The target is bacterial adenylyl-sulfate kinase.

Target sequence: MYWITGLAGAGKTTISKRLYAQLKERRDGVVLLDGDSLREAFGHDLGYSTADRYASAMRYARLCRMLAEQGLDVVCATISMFHACRDWNRAHIERYSEVYVRASAETLAARDQKGLYSGAAASVVESQQVVGRGQPFEEPLQPDLVVDNDGQRGLDAIVEDILRLGASIEPLQSQGRRGEGA

Starting minibinder sequence: DDEDREKEDEAANRFLIMAMAKIMILREQGASLEEYRRALARIREKFRSIDTTAMYRRLLAVVERIHRQ

This is the structural model for those sequences.
Amino acid sequence: MYWITGLAGAGKTTISKRLYAQLKERRDGVVLLDGDSLREAFGHDLGYSTADRYASAMRYARLCRMLAEQGLDVVCATISMFHACRDWNRAHIERYSEVYVRASAETLAARDQKGLYSGAAASVVESQQVVGRGQPFEEPLQPDLVVDNDGQRGLDAIVEDILRLGASIEPLQSQGRRGEGA
Amino acid sequence: DDEDREKEDEAANRFLIMAMAKIMILREQGASLEEYRRALARIREKFRSIDTTAMYRRLLAVVERIHRQ
């Protein structure tokens, strides 16, 4: 299971769609979740307050676990504002791969100046207004991979690193979590 | 055509997510097998543009497993 997180404009959606496409070339049973599809699936019943975003995050985490338990490869692209949610994922999701996609403020500003957000301006502005300005973003402390998406690396190279990470992640039982030993 | 295949994949992906999210909600509510079946059938009607038969069979197997627990 791949949890692809980061602020709006960092490139999560592009990376997640390419990862999804490459996984589908290699196997059946791959599912892609993003914020829009997840909100639609739950009927848009939660807003963008901190409390609602936490409720949504935990709902998404439980759905991802349920899908992964069916033997599916799960790609979930979400901002993921909360340490508590990612801690829950690590404790409860078999073969959990946490990827933090980030871009510098300079890169994000350059993308906005070029109008990269203009075609999806409502969703991008809404995300940045809610999470980057008065809503806490609890930056991942224990990501399995950090992707600095500032234009120095090609998309295929980034996705290959994520695929390599996923292939190296072991189930919770084989990680010794039940035995409390090294 | 690659473009048509991508549209079908997106619809299938949406169907699977919506159906599984509904199963998750119904499980929390203690739903009966008939309630699961009716809800899944209603979702399936929204996706008549694609063949959902194989996914629907897998979702019914999920429901039966969850209901036994």

Every structure and binding outcome here is a computational prediction, and none has been measured experimentally.

## Trial 1

M20L+R38K+R58Q is far inferior by the score to the starting design, which remains the incumbent. On binder helix 1, M20 lies against target M66 and L67; leucine trades M66 for L63, while binder L16 and I17 lose target V31. Binder position 38 has no steady contact either way, and Q58 only grazes target L72. The branched leucine may seat the helix differently, though it is not tested alone.

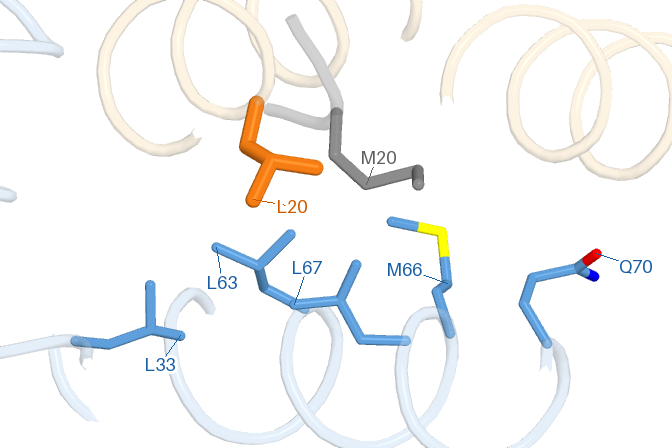
M20L, with the old side chain in gray, the new one in orange, and target L33, L63, M66, L67 and Q70 in blue. In every panel, a dashed line is a polar contact in that particular model; the description keeps to bonds found in a majority of the models.

## Trial 2

R14Y+R65L is predicted to be very harmful. The salt bridge from binder R14 to target E40 becomes a hydrogen bond from a neutral tyrosine. On binder helix 3, leucine cannot keep the hydrogen bond that R65 makes to target Q70. Losing the charge pair is a plausible cost, but both polar contacts change together.

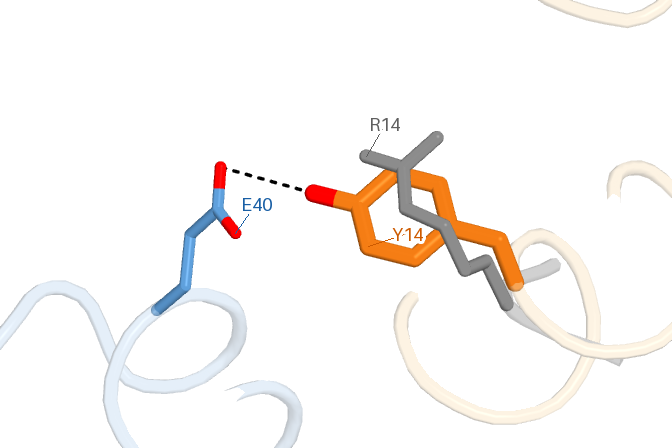
R14Y beside target E40.

## Trial 3

By the score, N13W+V62Y is greatly inferior. In the incumbent, binder N13 hydrogen-bonds to the backbone of target strand residue L32, and binder V62 rests against target Q70. The variant cannot be placed reliably, perhaps because large rings do not fit where these compact side chains sit.

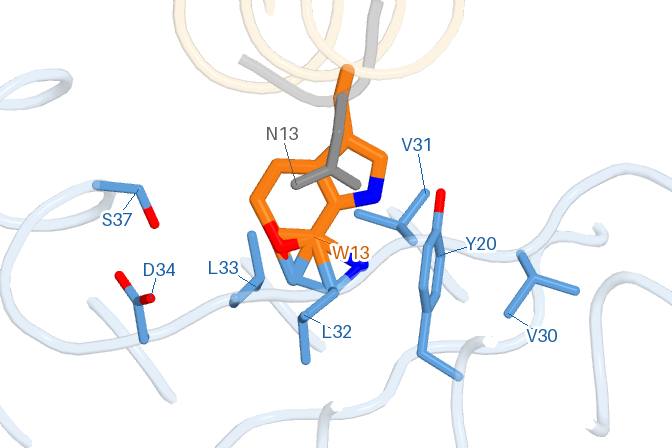
N13W near target Y20, V31, L32 and L33.

## Trial 4

I17A+M18Q+F47Y is superior by the score, and all three changes carry forward into the new incumbent. Binder I17 lies against target V31 and L33, whereas alanine only brushes target L33, A41 and L63. Binder Q18 meets target A41 more lightly than methionine does, and position 47, on helix 2, stays out of the interface.

Elsewhere, binder D9 gains contact with target Y20 and binder N13 with target V31, while binder M24 loses target R62 and binder R65 loses its hydrogen bond. A smaller residue at 17 may let helix 1 resettle, but no single change can be credited.

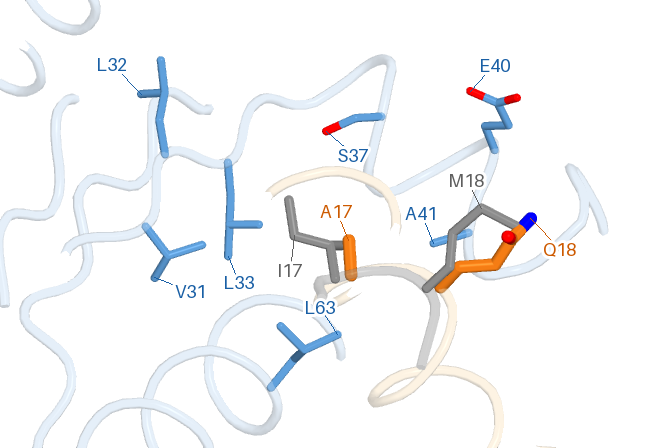
I17A and M18Q with target V31, L33, A41 and L63.

## Trial 5

N13F+I25E+R58L is predicted to do substantial harm, and no dependable binding arrangement emerges. Phenylalanine lacks the amide that suits binder N13 to the target backbone. Glutamate puts a charge where binder I25 covers the hydrophobic target F42. Either could be responsible, and the effect of replacing binder R58, which leans on target L72, cannot be separated out.

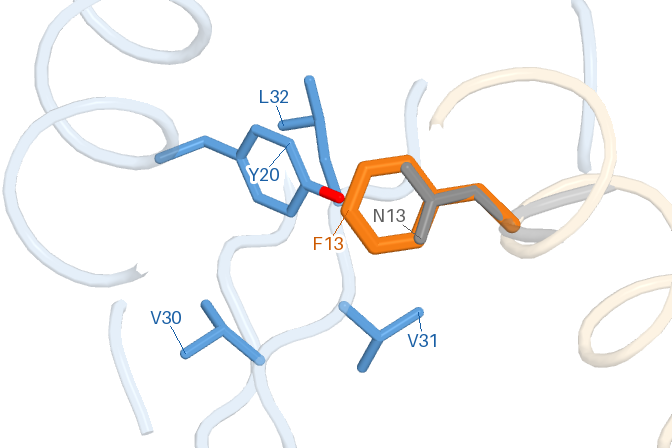
N13F, laid onto the incumbent's pose, with target Y20, V30, V31 and L32.

## Trial 6

A21K+V62R+I66P is far inferior by the score, and the binder docks differently. Binder A21 nestles against target A41 and F42; lysine instead meets target Q70 and hydrogen-bonds to its backbone. Binder positions 62 and 66 lose their contacts with target Q70 and M66. A long, charged residue probably suits the alanine's site poorly, and proline may distort helix 3.

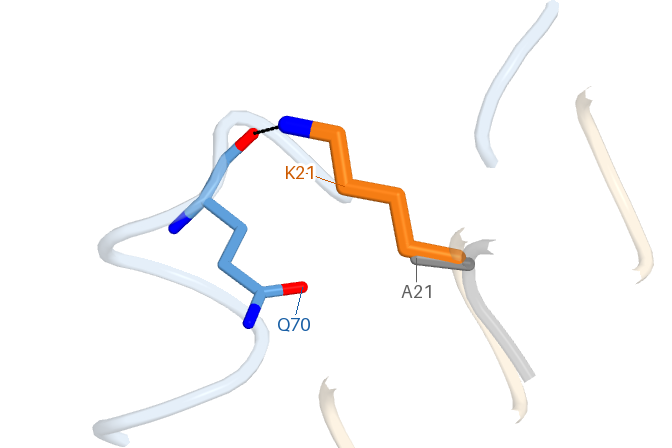
A21K beside target Q70, with the old binder laid onto the new pose.

## Trial 7

The prediction for L16F+R65L is strongly harmful. Binder position 16 still contacts target V31, and position 65 still skims target E69 and Q70. Binder N13 loses target V31, while binder I66 gains target M66. These small shifts do not explain so large a drop.

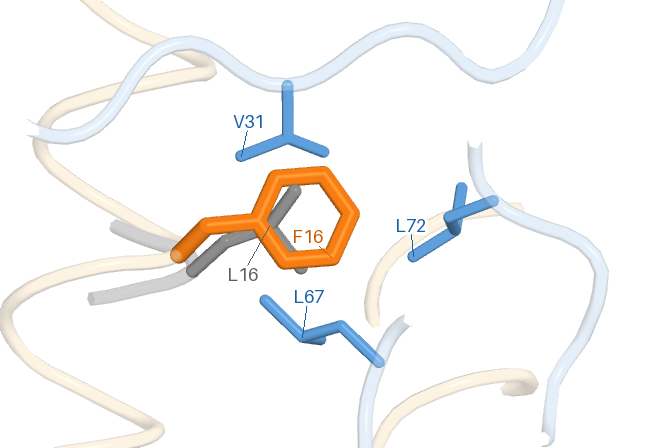
L16F with target V31, L67 and L72.

## Trial 8

D9Q+N13F+M20Y is much inferior by the score, and its placement is uncertain. Glutamine lacks the charge behind the salt bridge from binder D9 to target K24. Binder position 13 again loses its amide, and a rigid tyrosine replaces the flexible methionine fitted against target L63, M66 and L67. Any of these could contribute.

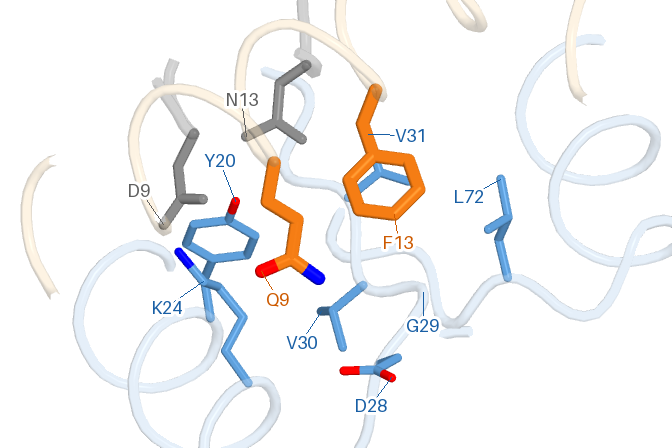
N13F and D9Q near target Y20, K24, V30 and V31.

## Trial 9

L16Y+M20R is predicted to be highly harmful, leaving no reliable model of the complex. In the incumbent, binder L16 covers target V31 and binder M20 occupies the hydrophobic patch around target L63. Burying arginine's charge there is likely to be costly, and the bulkier tyrosine may add to the problem.

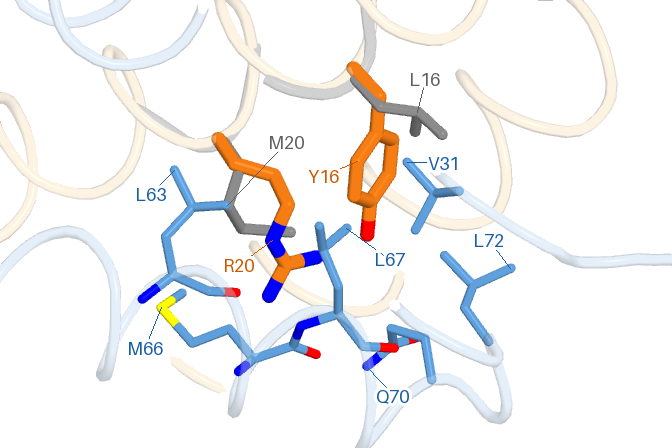
M20R and L16Y, laid onto the incumbent's pose, with target V31, L63, M66 and L67.

## Trial 10

The score marks D9P+N13Y+A61L as far inferior. With no trustworthy docking, the likely causes must be read from the incumbent. Proline removes the charge facing target K24 and may disrupt binder helix 1, while tyrosine may crowd target L32. Binder A61 has only a glancing contact with target Q70 to lose.

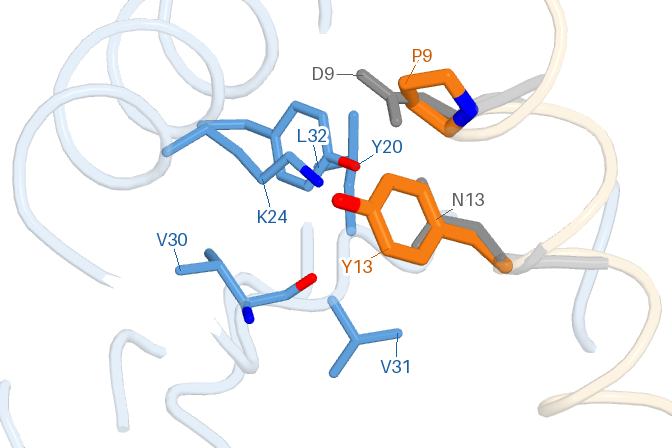
N13Y and D9P, overlaid on the incumbent's pose, with target Y20, K24 and L32.

## Trial 11

N13Y+V62H+R65L is expected to be very harmful, and the binder has no well-defined position. Binder D9 is intact this time, which casts more suspicion on replacing N13. However, the helix 3 changes also alter the surface facing target Q70, so the cause is not isolated.

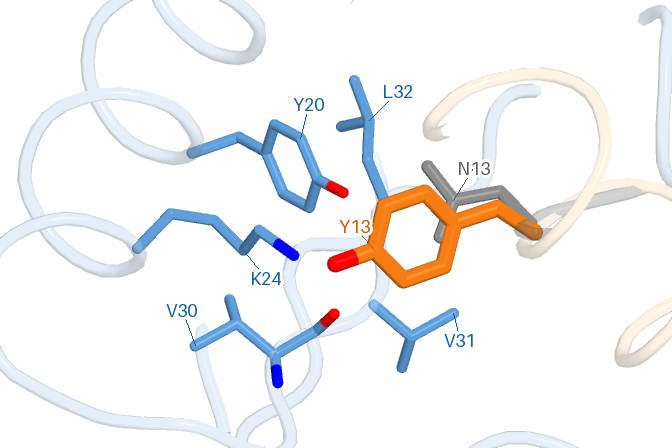
N13Y, overlaid on the incumbent's pose, with target Y20, V31 and L32.

## Trial 12

D9M+A21N is greatly inferior by the score, and its contacts cannot be modelled with confidence, even though binder N13 is retained. Methionine cannot form a salt bridge with target K24. Asparagine brings a larger, polar group to target A41 and F42, a site that seems to prefer something small and nonpolar.

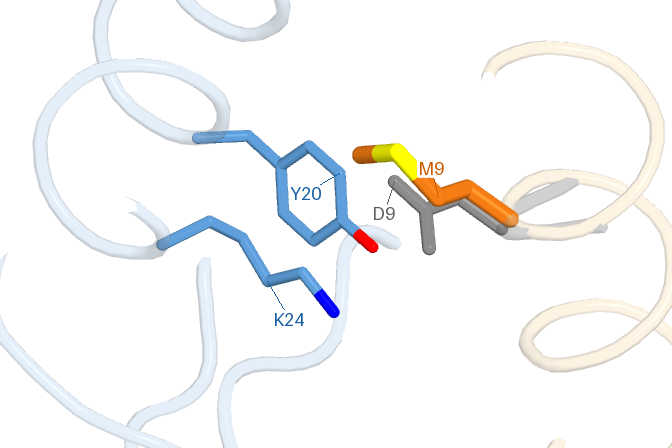
D9M, laid onto the incumbent's pose, with target Y20 and K24.

## Trial 13

A17M+R58F is predicted to be harmless but offers no clear gain, so the incumbent stays. Binder M17 reaches target L33, S37 and L38, and binder F58 adds target L67 and Q70 to the existing L72 contact. Binder I66 gains target M66, while binder N13 loses target V31. Both sites appear to accept hydrophobic bulk, yet the extra contact brings no net benefit.

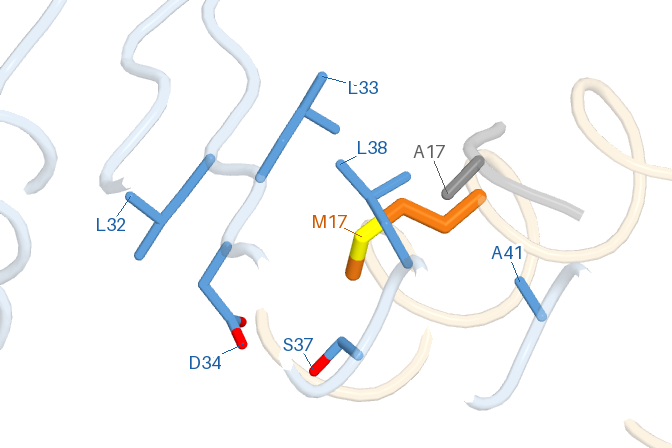
A17M with target L33, S37, L38 and A41.

## Trial 14

N13I+R58I is far inferior by the score, and the binder adopts another orientation. Binder position 13 leaves the target strand for target helix residues R59, R62, L63 and M66. Binder position 58 moves from target L72 to E40 and A41. Isoleucine's side chain cannot hydrogen-bond, which suggests that N13 helps set the original orientation.

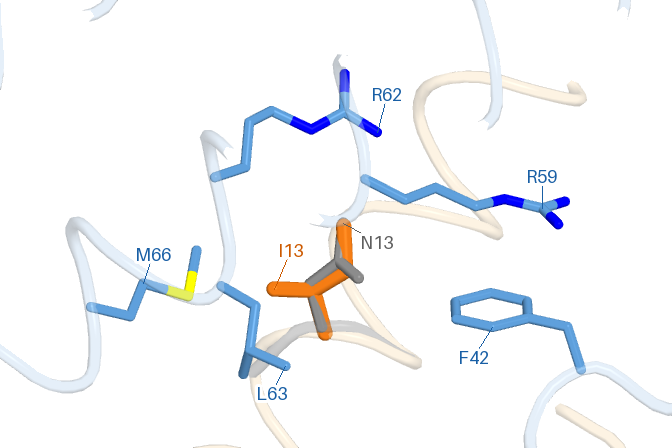
N13I with target R59, R62, L63 and M66, the old binder laid onto the new pose.

## Trial 15

Q18F+R58L is predicted to be helpful, and both changes are kept. Where binder Q18 just reaches target A41, phenylalanine lies against both E40 and A41. Binder L58 retains target L72 and adds Q70, and binder I66 settles against target M66. Better nonpolar coverage from helices 1 and 3 may explain the gain, though the two changes cannot be told apart. R58L also appears in trial 5, so its companions there are the likelier source of harm.

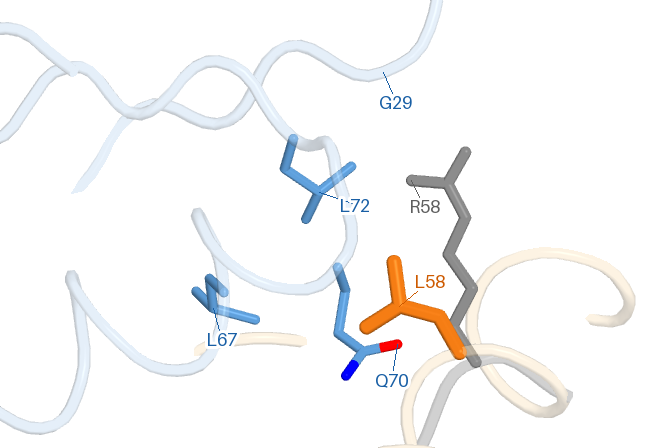
R58L with target G29, L67, Q70 and L72.

## The final design and what the target favors

The best design combines I17A+M18F+F47Y+R58L. It is far superior to the start by the score, and its interface is predicted with confidence.

Final sequence: DDEDREKEDEAANRFLAFAMAKIMILREQGASLEEYRRALARIREKYRSIDTTAMYRLLLAVVERIHRQ

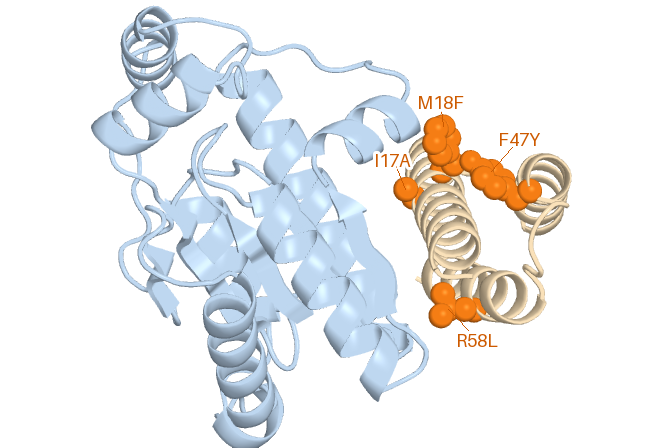
The final complex, with the target in pale blue, the binder in pale orange, and side chains that differ from the start as orange spheres.

The predictions favor a binder helix 1 with polar anchors followed by a hydrophobic face. The anchors are an acid at 9 for target K24, asparagine at 13 for target Y20 and the L32 backbone, and a base at 14 for target E40. On the hydrophobic face, binder L16 covers target V31, and flexible M20 and M24 fit around target L63 and M66. A small binder A21 and a nonpolar I25 meet target F42.

There appears to be more freedom at binder positions 17, 18 and 58. The best prediction has alanine at 17, an aromatic ring at 18 over target E40 and A41, and leucine at 58 against target Q70 and L72. Binder V62 and I66 complete the helix 3 contact.

The predictions disfavor designs with aromatic or branched hydrophobic residues at binder position 13, lost charges at 9 or 14, aromatics at 16, replacements for M20 or V62, polar or charged residues at 21 or 25, R65L, or proline within a helix. Because every trial combines changes, each of these preferences is an inference.